The target is UPF0122 protein GXX14_00660, from Eubacteriales.

Target sequence: MENVLKISLLLDFYSQFMTERQYSILDMHYNNDYSLGEIAEYLNISRQGVYDNIKKGKALLNTLEEKLGLAKKYLEQKQKLENILEILNSLNVEKMDAADREKVKHVENEVKSLIDNL

Starting antibody Fv, numbered sequentially along each chain: VH: EVQLVQSGAEVKKPGSSVKVSCKASGYTFYRGAMHWVRQAPGQGLEWIGEINPYAGVAKYNQKFKDRATLTVDKSTSTAYMELSSLRSEDTAVYYCARIWRRYLKGGFDVWGQGTLVTVSS VL: DIQMTQSPSSVSASVGDRVTITCKASQSIDNYLAWYQQKPGKSPKLLIYKASNLQSGVPSRFSDSGSGTDFTLTISSLQPEDFATYFCQQALSTPYTFGGGTKVEIK

Here is the predicted structure of the unmutated complex.
């Protein structure tokens, strides 16, 4: 997992640790496709100032992910739970008695709940 | 608890304007764009636009670009949608809504209660 | 603009029935598809996001299948509280667009 995670993904986890300015500039650029020039015009600051804010905001996000690993952990846990769901969906529940079918359904619902609460 | 509370119903004449408010609470107002969606009686949903609460910059559905104005008031955590040159077909319930975790989810998870705007002569 | 075509426009069903609703996008939206439930006089309620993910608090009898352009919402065993209108929405690009709705009525 040495790849740079998408900034949009990191914003989902770490926006509350950013200033309003840092968050808004990154959100405009990465989530709404504003160019640096457009952001500079709207905020009435230089294009270099926008670039510097983006650079600092990205560095902050990367540092937070390095220390906390929330995005990486989410992706890893989601993948494991989805693999469990795939295994559960491969079971032939039609050959089970009613009690075992209910148990399998219960486990499936618990796994779905875990994914939803990640 | 995250809430979006909108202003009350309005009755308007054709050619006039309406301004609907949406007060946000339970989250940091700057942590995501505010969206506006309308629904004519018995009809589907139609996205009007979104506004960045920090910059005050809006994007509009082309259909509404010349008549809709989205604004924010940071001090009260309130978003506004103004629609001018009203016509009878603008009769609808107007909603504000937000997206939690834009990349991971992308759906509107919180909606205001809706504001009925009736346009009649 | 991406058009969303939803069918059927209404369905009559009994409690316990399996109900399916289809939604077709005019171009690929990958998995950027959301489903909403709306009861009379109420705001839409998010059921499913990114095509296959169930929103917190939504019963597991709701599910989605599909990707790209063709999506299906399934209610595996209809309950009395499920009588409502359902909408799909593409969340890929602005302007965000919605299907025309499917009213699920008691038979």
């Amino acid at each position: 997992m040495e790849n740079v995670l998408k900034i949009s993904l990191l914003l989902d986890f770490y926006s509350q640790f950013m200033t309003e300015r840092q968050y808004s500039i990154l959100d405009m650029h990465y989530n709404n496709d504003y160019s640096l020039g457009e952001i500079a015009e709207y905020l009435n600051i230089s294009r270099q100032g926008v670039y510097d804010n983006i650079k600092k905001g990205k560095a902050l996000l990367n540092t937070l992910e390095e220390k906390l690993g929330l995005a990486k952990k989410y992706l890893e846990q989601k993948q494991k739970l989805e693999n469990i769901l795939e295994i559960l969906n491969s079971l032939n529940v039609e050959k089970m008695d009613a009690a075992d079918r209910e148990k399998v359904k219960h486990v499936e619902n618990e796994v779905k709940s875990l994914i939803d609460n990640l | 608890e995250v809430q979006l509370v909108q202003s009350g119903a309005e009755v308007k004449k054709p050619g006039s304007s309406v301004k609907v408010s949406c007060k946000a609470s339970g989250y940091t107002f700057y942590r995501g764009a505010m969206h506006w969606v309308r629904q004519a009686p018995g009809q589907g949903l139609e996205w009007i636009g979104e506004i960045n609460p920090y910059a005050g910059v809006a994007k509009y559905n082309q259909k509404f670009k010349d008549r809709a104005t989205l604004t924010v008031d940071k001090s009260t955590s309130t978003a506004y949608m103004e629609l001018s040159s009203l016509r009878s077909e603008d009769t609808a319930v107007y909603y504000c809504a937000r997206i939690w975790r834009r990349y991971l989810k992308g759906g509107f998870d919180v909606w205001g209660q809706g504001t009925l705007v009736t346009v009649s002569s | 603009d991406i058009q969303m075509t939803q069918s059927p426009s209404s369905v009559s069903a009994s409690v316990g029935d399996r109900v399916t609703i289809t939604c077709k996008a005019s171009q690929s939206i990958d998995n950027y598809l959301a489903w909403y439930q709306q009861k009379p006089g109420k705001s839409p309620k998010l059921l499913i996001y990114k095509a296959s993910n169930l929103q917190s608090g939504v019963p597991s009898r709701f599910s989605d299948s599909g990707s790209g352009t063709d999506f299906t919402l399934t209610i595996s065993s209809l309950q009395p509280e499920d009588f409502a209108t359902y909408f799909c929405q593409q969340a890929l690009s602005t302007p965000y667009t919605f299907g025309g709705g499917t009213k699920v009525e008691i038979k």

All structures and binding effects here are computed estimates that await experimental confirmation.

## Variant 1: the heavy-chain loops

With heavy Y30A in CDR-H1, V57L in CDR-H2 and Y103I in CDR-H3, the antibody is predicted to bind worse than the starting design, our first reference. In that design, heavy Tyr30 rests against target Glu20, heavy Val57 against target Tyr34 and Tyr42, and heavy Tyr103 against target Lys6, Ser8 and Leu9. Removing the aromatic rings may cost packing, but the variant has no reliable pose to confirm this. The reference stays.

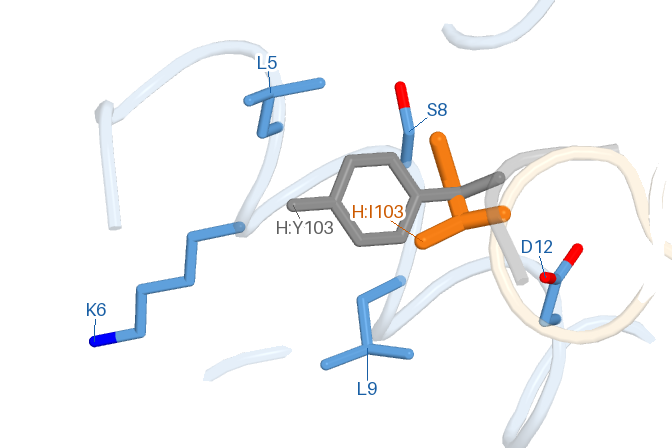
Heavy Y103I near target Lys6, Ser8, Leu9 and Asp12, with the old side chain gray, the new one orange and target residues blue. Here and below, any dashes link polar atoms that lie close in one sampled model; the text counts only contacts that most of the models share.

## Variant 2: heavy 31 and 101

If heavy R31I and R101M are tested together, they are expected to come out ahead of the reference. In CDR-H1, Ile31 keeps the arginine's contacts with target Ser15 and Tyr23 and adds Gln16, while the neighbouring heavy Gly32 backbone gains a hydrogen bond to target Tyr23. In CDR-H3, Met101 gives up a hydrogen bond to the target Leu118 backbone, but touches target Phe13 as well as Asp12.

A compact hydrophobic residue may seat CDR-H1 better, though neither substitution is isolated. Both enter the new reference.

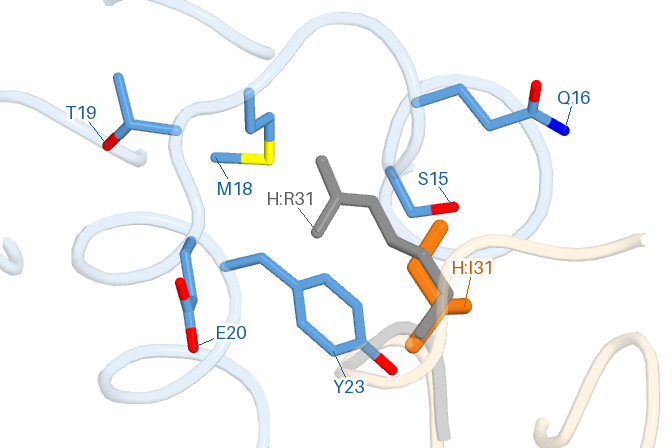
Heavy R31I beside target Ser15, Gln16 and Tyr23.

## Variant 3: heavy 102 and 104

With heavy R102S and L104I in CDR-H3, the modelled antibody appears to bind about as tightly as the reference. Heavy Ser102 loses the arginine's hydrogen bonds to target Asn31 and Asn32. Heavy Ile104, like leucine, lies against target Leu9, Phe13 and Tyr74, and adds contact with Asp12. Both positions keep their backbone hydrogen bonds to target Asp12, which may explain the tolerance. Neither substitution is adopted here.

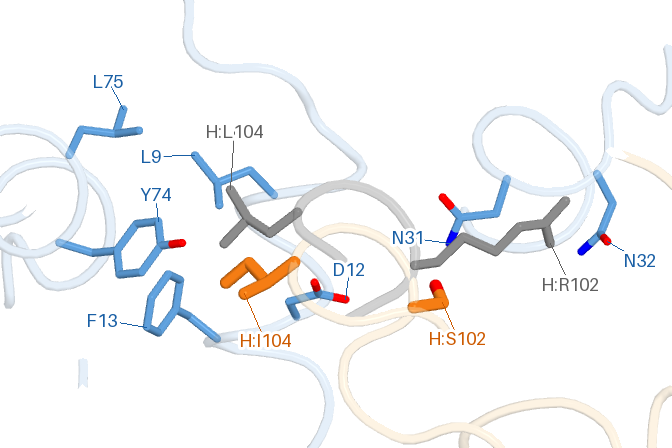
Heavy L104I and R102S with target Leu9, Asp12, Phe13, Asn31 and Tyr74.

## Variant 4: heavy 54, 101 and 104

With heavy Y54E, M101R and L104I in place, predicted binding is far better. In CDR-H2, Tyr54 lies across target Glu20, Arg21, Ser24 and Leu43 and hydrogen-bonds to Arg21. Glutamate gives up Leu43 but forms a salt bridge with Arg21 and a hydrogen bond to Ser24, plausibly outweighing repulsion from Glu20.

Heavy Arg101 regains the target Leu118 backbone, and heavy Ile104 packs as in variant 3. Elsewhere, heavy Asn52 bonds to target Ser24 and heavy Lys105 pairs with target Asp116, although CDR-H1 loses contact with target Gln16, Met18 and Thr19. The credit cannot be divided, and all three substitutions enter the new reference.

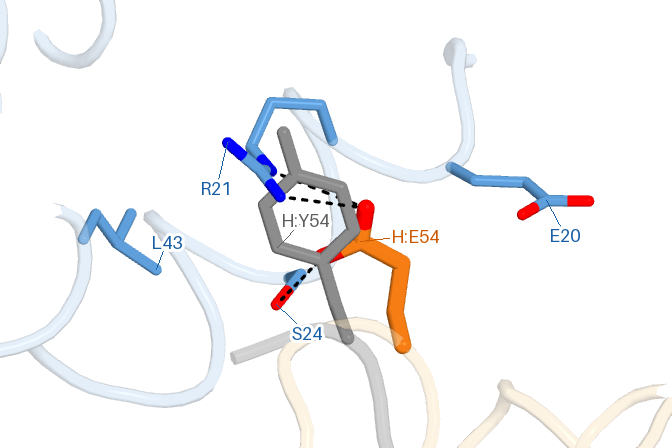
Heavy Y54E among target Glu20, Arg21, Ser24 and Leu43.

## Variant 5: heavy 58 and 102, light 54

Heavy A58F and R102Y with light L54R are expected to fall far behind the reference. Heavy Ala58 in CDR-H2 only grazes target Tyr34, as light Leu54 in CDR-L2 does target Lys112 and Asp116, whereas heavy Arg102 bonds to target Asp12 and Asn31. The new side chains may be hard to accommodate, but the variant cannot be placed with confidence, so the cause stays open. It is dropped.

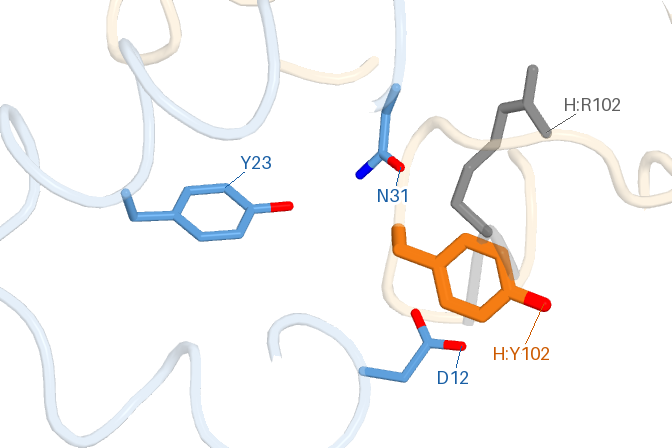
Heavy R102Y laid onto the reference pose, near target Asp12, Tyr23 and Asn31.

## Variant 6: heavy 54, 103 and 105

With heavy E54R, Y103F and K105R, the modelled antibody appears to bind far less tightly. No dependable pose emerges, but replacing heavy Glu54 with a positive residue would be expected to repel its partner, target Arg21. The milder CDR-H3 changes could also matter, since they alter the ring against target Leu9 and the salt bridge to target Asp116. The reference stands.

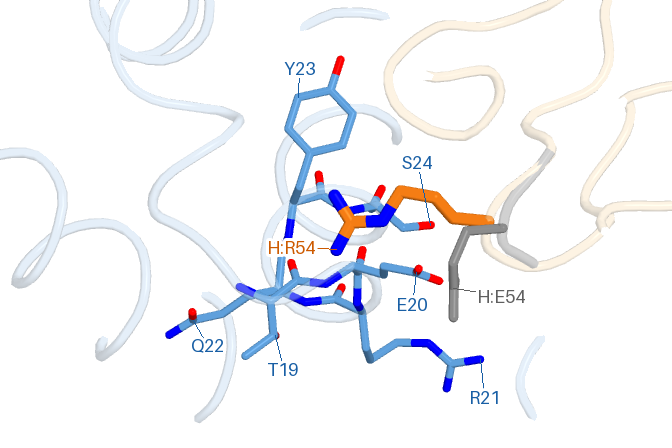
Heavy E54R laid onto the reference pose, near target Glu20, Arg21 and Ser24.

## Variant 7: heavy 52 and 58

With heavy N52Q and A58W in CDR-H2, binding is predicted to be much worse. The longer heavy Gln52 bonds to target Asp27, abandoning asparagine's contacts with target Ser24 and Met28. Heavy Glu54 also loses its hydrogen bond to target Ser24 and its packing against Arg21. Heavy Trp58, for all its bulk, still only brushes target Tyr34. Disruption around target Ser24 is a plausible cause, and neither substitution is kept.

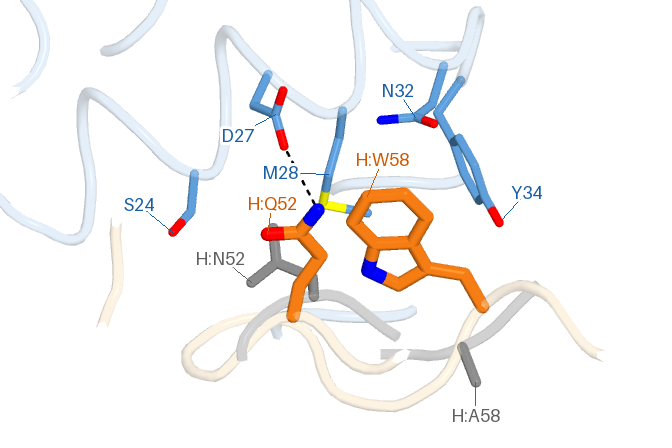
Heavy N52Q and A58W with target Ser24, Asp27, Met28 and Tyr34.

## Variant 8: heavy 50 and 52

If heavy E50D and N52R are tested, this CDR-H2 pair is expected to trail the reference. The shorter heavy Asp50 loses glutamate's hydrogen bond to target Asn32. Heavy Arg52 picks up that partner and forms a salt bridge with target Asp27, but leaves Ser24 and Met28. The new interactions apparently do not repay the lost ones, and the reference is retained.

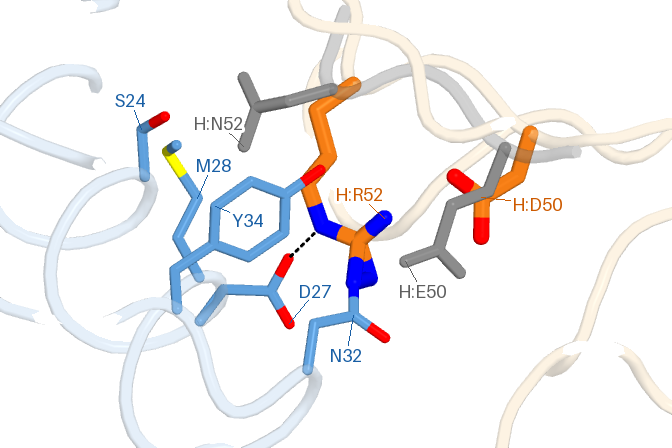
Heavy N52R and E50D with target Ser24, Asp27, Met28 and Asn32.

## Variant 9: heavy 57 and light 53

With heavy V57P and light N53Y, computed binding appears far weaker. Light Tyr53 in CDR-L2 turns a marginal contact into hydrogen bonds with target Lys78 and Glu82, and heavy Pro57 keeps valine's contacts with target Met28, Tyr34 and Tyr42. However, heavy Asn52 and Glu54 both lose their bonds to target Ser24, perhaps because proline constrains the CDR-H2 backbone. Always check a substitution's neighbours. This variant is set aside.

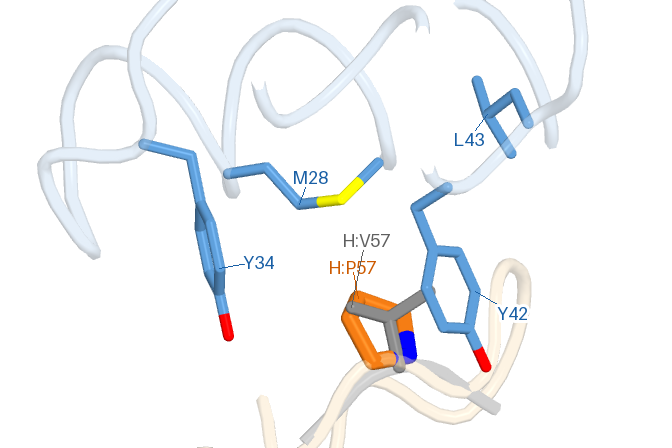
Heavy V57P beside target Met28, Tyr34 and Tyr42.

## Variant 10: heavy 54, 103 and 104

With heavy E54Y, Y103R and I104L in place, the antibody is predicted to bind far worse. Heavy Tyr54 recovers target Leu43 but forfeits the Arg21 salt bridge and Ser24 hydrogen bond. Heavy Arg103 loses target Lys6 and Ser8, heavy Leu104 merely skims target Tyr74, and heavy Lys105 parts from target Asp116. Leucine packs well in earlier designs, so its retreat probably reflects the accompanying changes. Nothing carries forward.

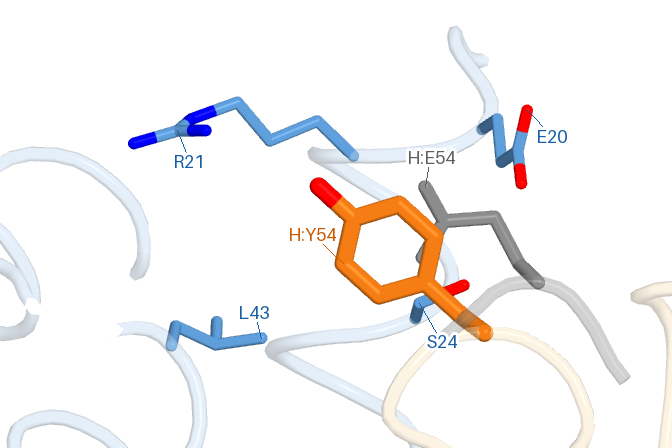
Heavy E54Y with target Glu20, Arg21, Ser24 and Leu43.

## Variant 11: heavy 101 and 102

Heavy R101N and R102K together are expected to finish far behind the reference. Heavy Asn101 still touches target Asp12 but no longer reaches the Leu118 backbone. Heavy Lys102 preserves the charge yet loses the hydrogen bonds to target Asp12 and Asn31. Since variant 3 tolerates losing Asn31, the bonds to Asp12 and Leu118 seem the likelier costs. The reference is unchanged.

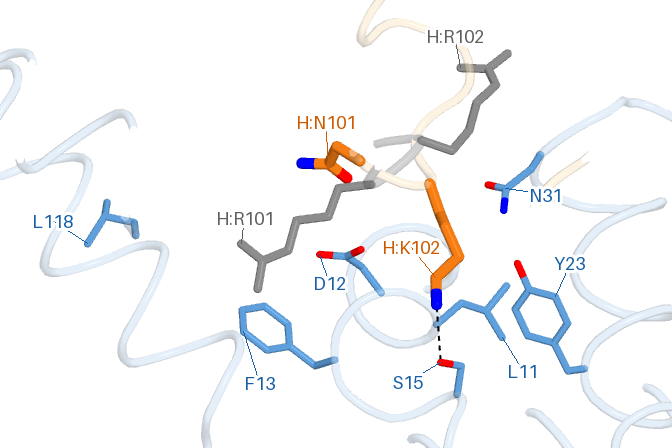
Heavy R102K and R101N with target Asp12, Asn31 and Leu118.

## Variant 12: heavy 31 and light 49

With heavy I31G and the light framework substitution Y49T, the modelled antibody appears to bind much less tightly. Glycine has no side chain to replace isoleucine against target Ser15 and Tyr23, and heavy Gly32 loses its bond to that tyrosine. Light Thr49 loses the packing and hydrogen bond that tyrosine makes with target Asp116. Bonds to target Ser24 and Asn109 also disappear, suggesting wider loosening. Both substitutions are discarded.

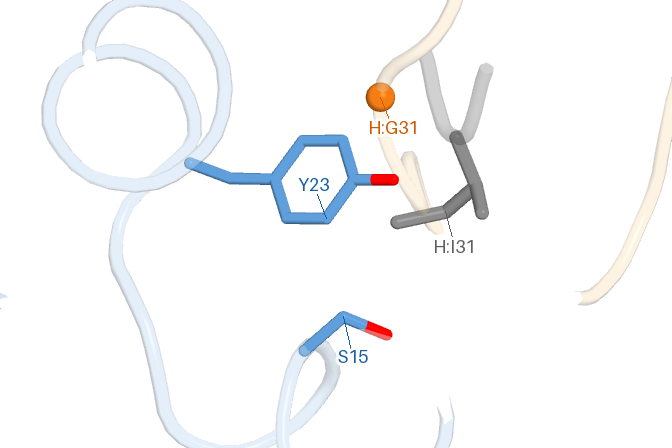
Heavy I31G beside target Ser15 and Tyr23.

## Variant 13: heavy 54, 57 and 59

With heavy E54D, V57L and K59I in CDR-H2, predicted binding is far worse. Heavy Asp54 keeps its salt bridge and hydrogen bond but loses packing against target Arg21, while heavy Leu57 retains valine's partners. Heavy Ile59 cannot donate lysine's hydrogen bond to the target Asn32 backbone, and heavy Asn52 leaves target Met28. These modest changes only partly explain so large a drop. The reference holds.

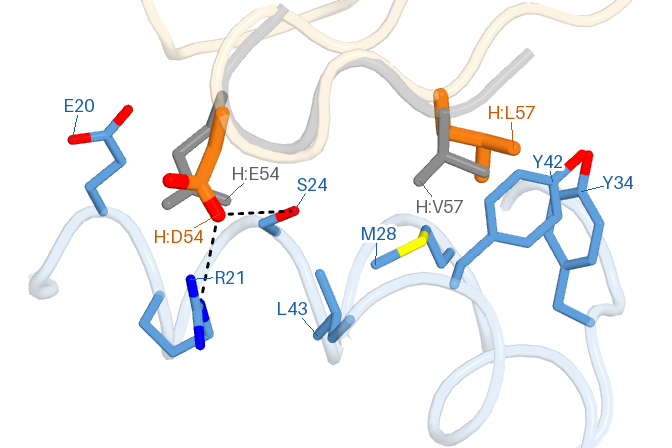
Heavy E54D and V57L with target Arg21, Ser24, Met28, Tyr34 and Tyr42.

## Variant 14: heavy 54 and 101

If heavy E54Y and R101G are tested, they are expected to land far behind the reference. Heavy Tyr54 hydrogen-bonds to target Arg21 but cannot pair with its charge, and the bonds to target Ser24 vanish. Heavy Gly101 loses target Leu118 and scarcely meets Asp12, while heavy Arg102 loses its bond to target Asn31. Either loop could be responsible, and neither change is kept.

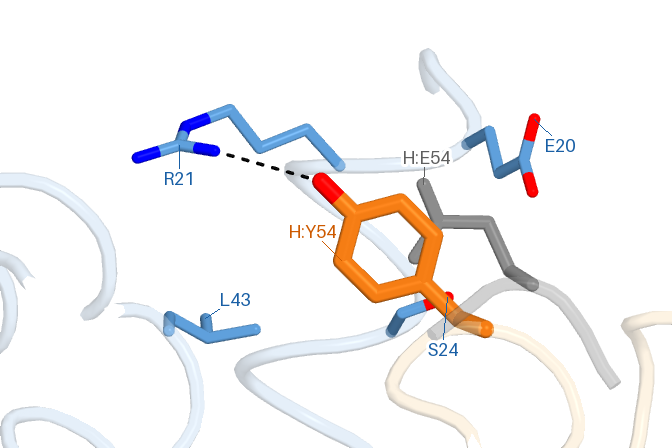
Heavy E54Y near target Glu20, Arg21, Ser24 and Leu43.

## What the predictions favor

Variant 4 is the best design, with a confidently modelled interface and far better predicted binding than the start. Its net substitutions are heavy R31I, Y54E and L104I.

Final sequence: VH: EVQLVQSGAEVKKPGSSVKVSCKASGYTFYIGAMHWVRQAPGQGLEWIGEINPEAGVAKYNQKFKDRATLTVDKSTSTAYMELSSLRSEDTAVYYCARIWRRYIKGGFDVWGQGTLVTVSS VL: DIQMTQSPSSVSASVGDRVTITCKASQSIDNYLAWYQQKPGKSPKLLIYKASNLQSGVPSRFSDSGSGTDFTLTISSLQPEDFATYFCQQALSTPYTFGGGTKVEIK

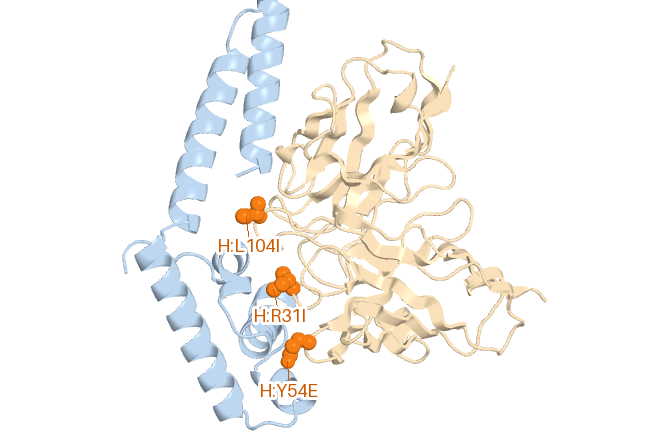
The final complex, with the target pale blue, the antibody pale orange and side chains that differ from the start as orange spheres.

In CDR-H1, the predictions favor isoleucine at heavy 31 against target Ser15 and Tyr23. In CDR-H2, they favor Glu54 pairing with target Arg21 and joining heavy Asn52 at target Ser24. Nearby, compact heavy Val57 covers target Met28, Tyr34 and Tyr42, while heavy Glu50 and Lys59 supply long polar side chains for target Asn32.

In CDR-H3, they favor backbone hydrogen bonds from positions 102 to 104 to target Asp12, with heavy Arg101 reaching target Leu118, aromatic heavy Tyr103 against target Leu9, and an aliphatic residue at heavy 104 against target Phe13 and Tyr74. Heavy Lys105 and light Tyr49 and Ser56 engage target Asp116.

The predictions disfavor longer residues at heavy 52, positive charge at heavy 54, proline at heavy 57, and small residues at heavy 31, heavy 101 or light 49. Because every variant combines substitutions, each single-position preference remains an inference.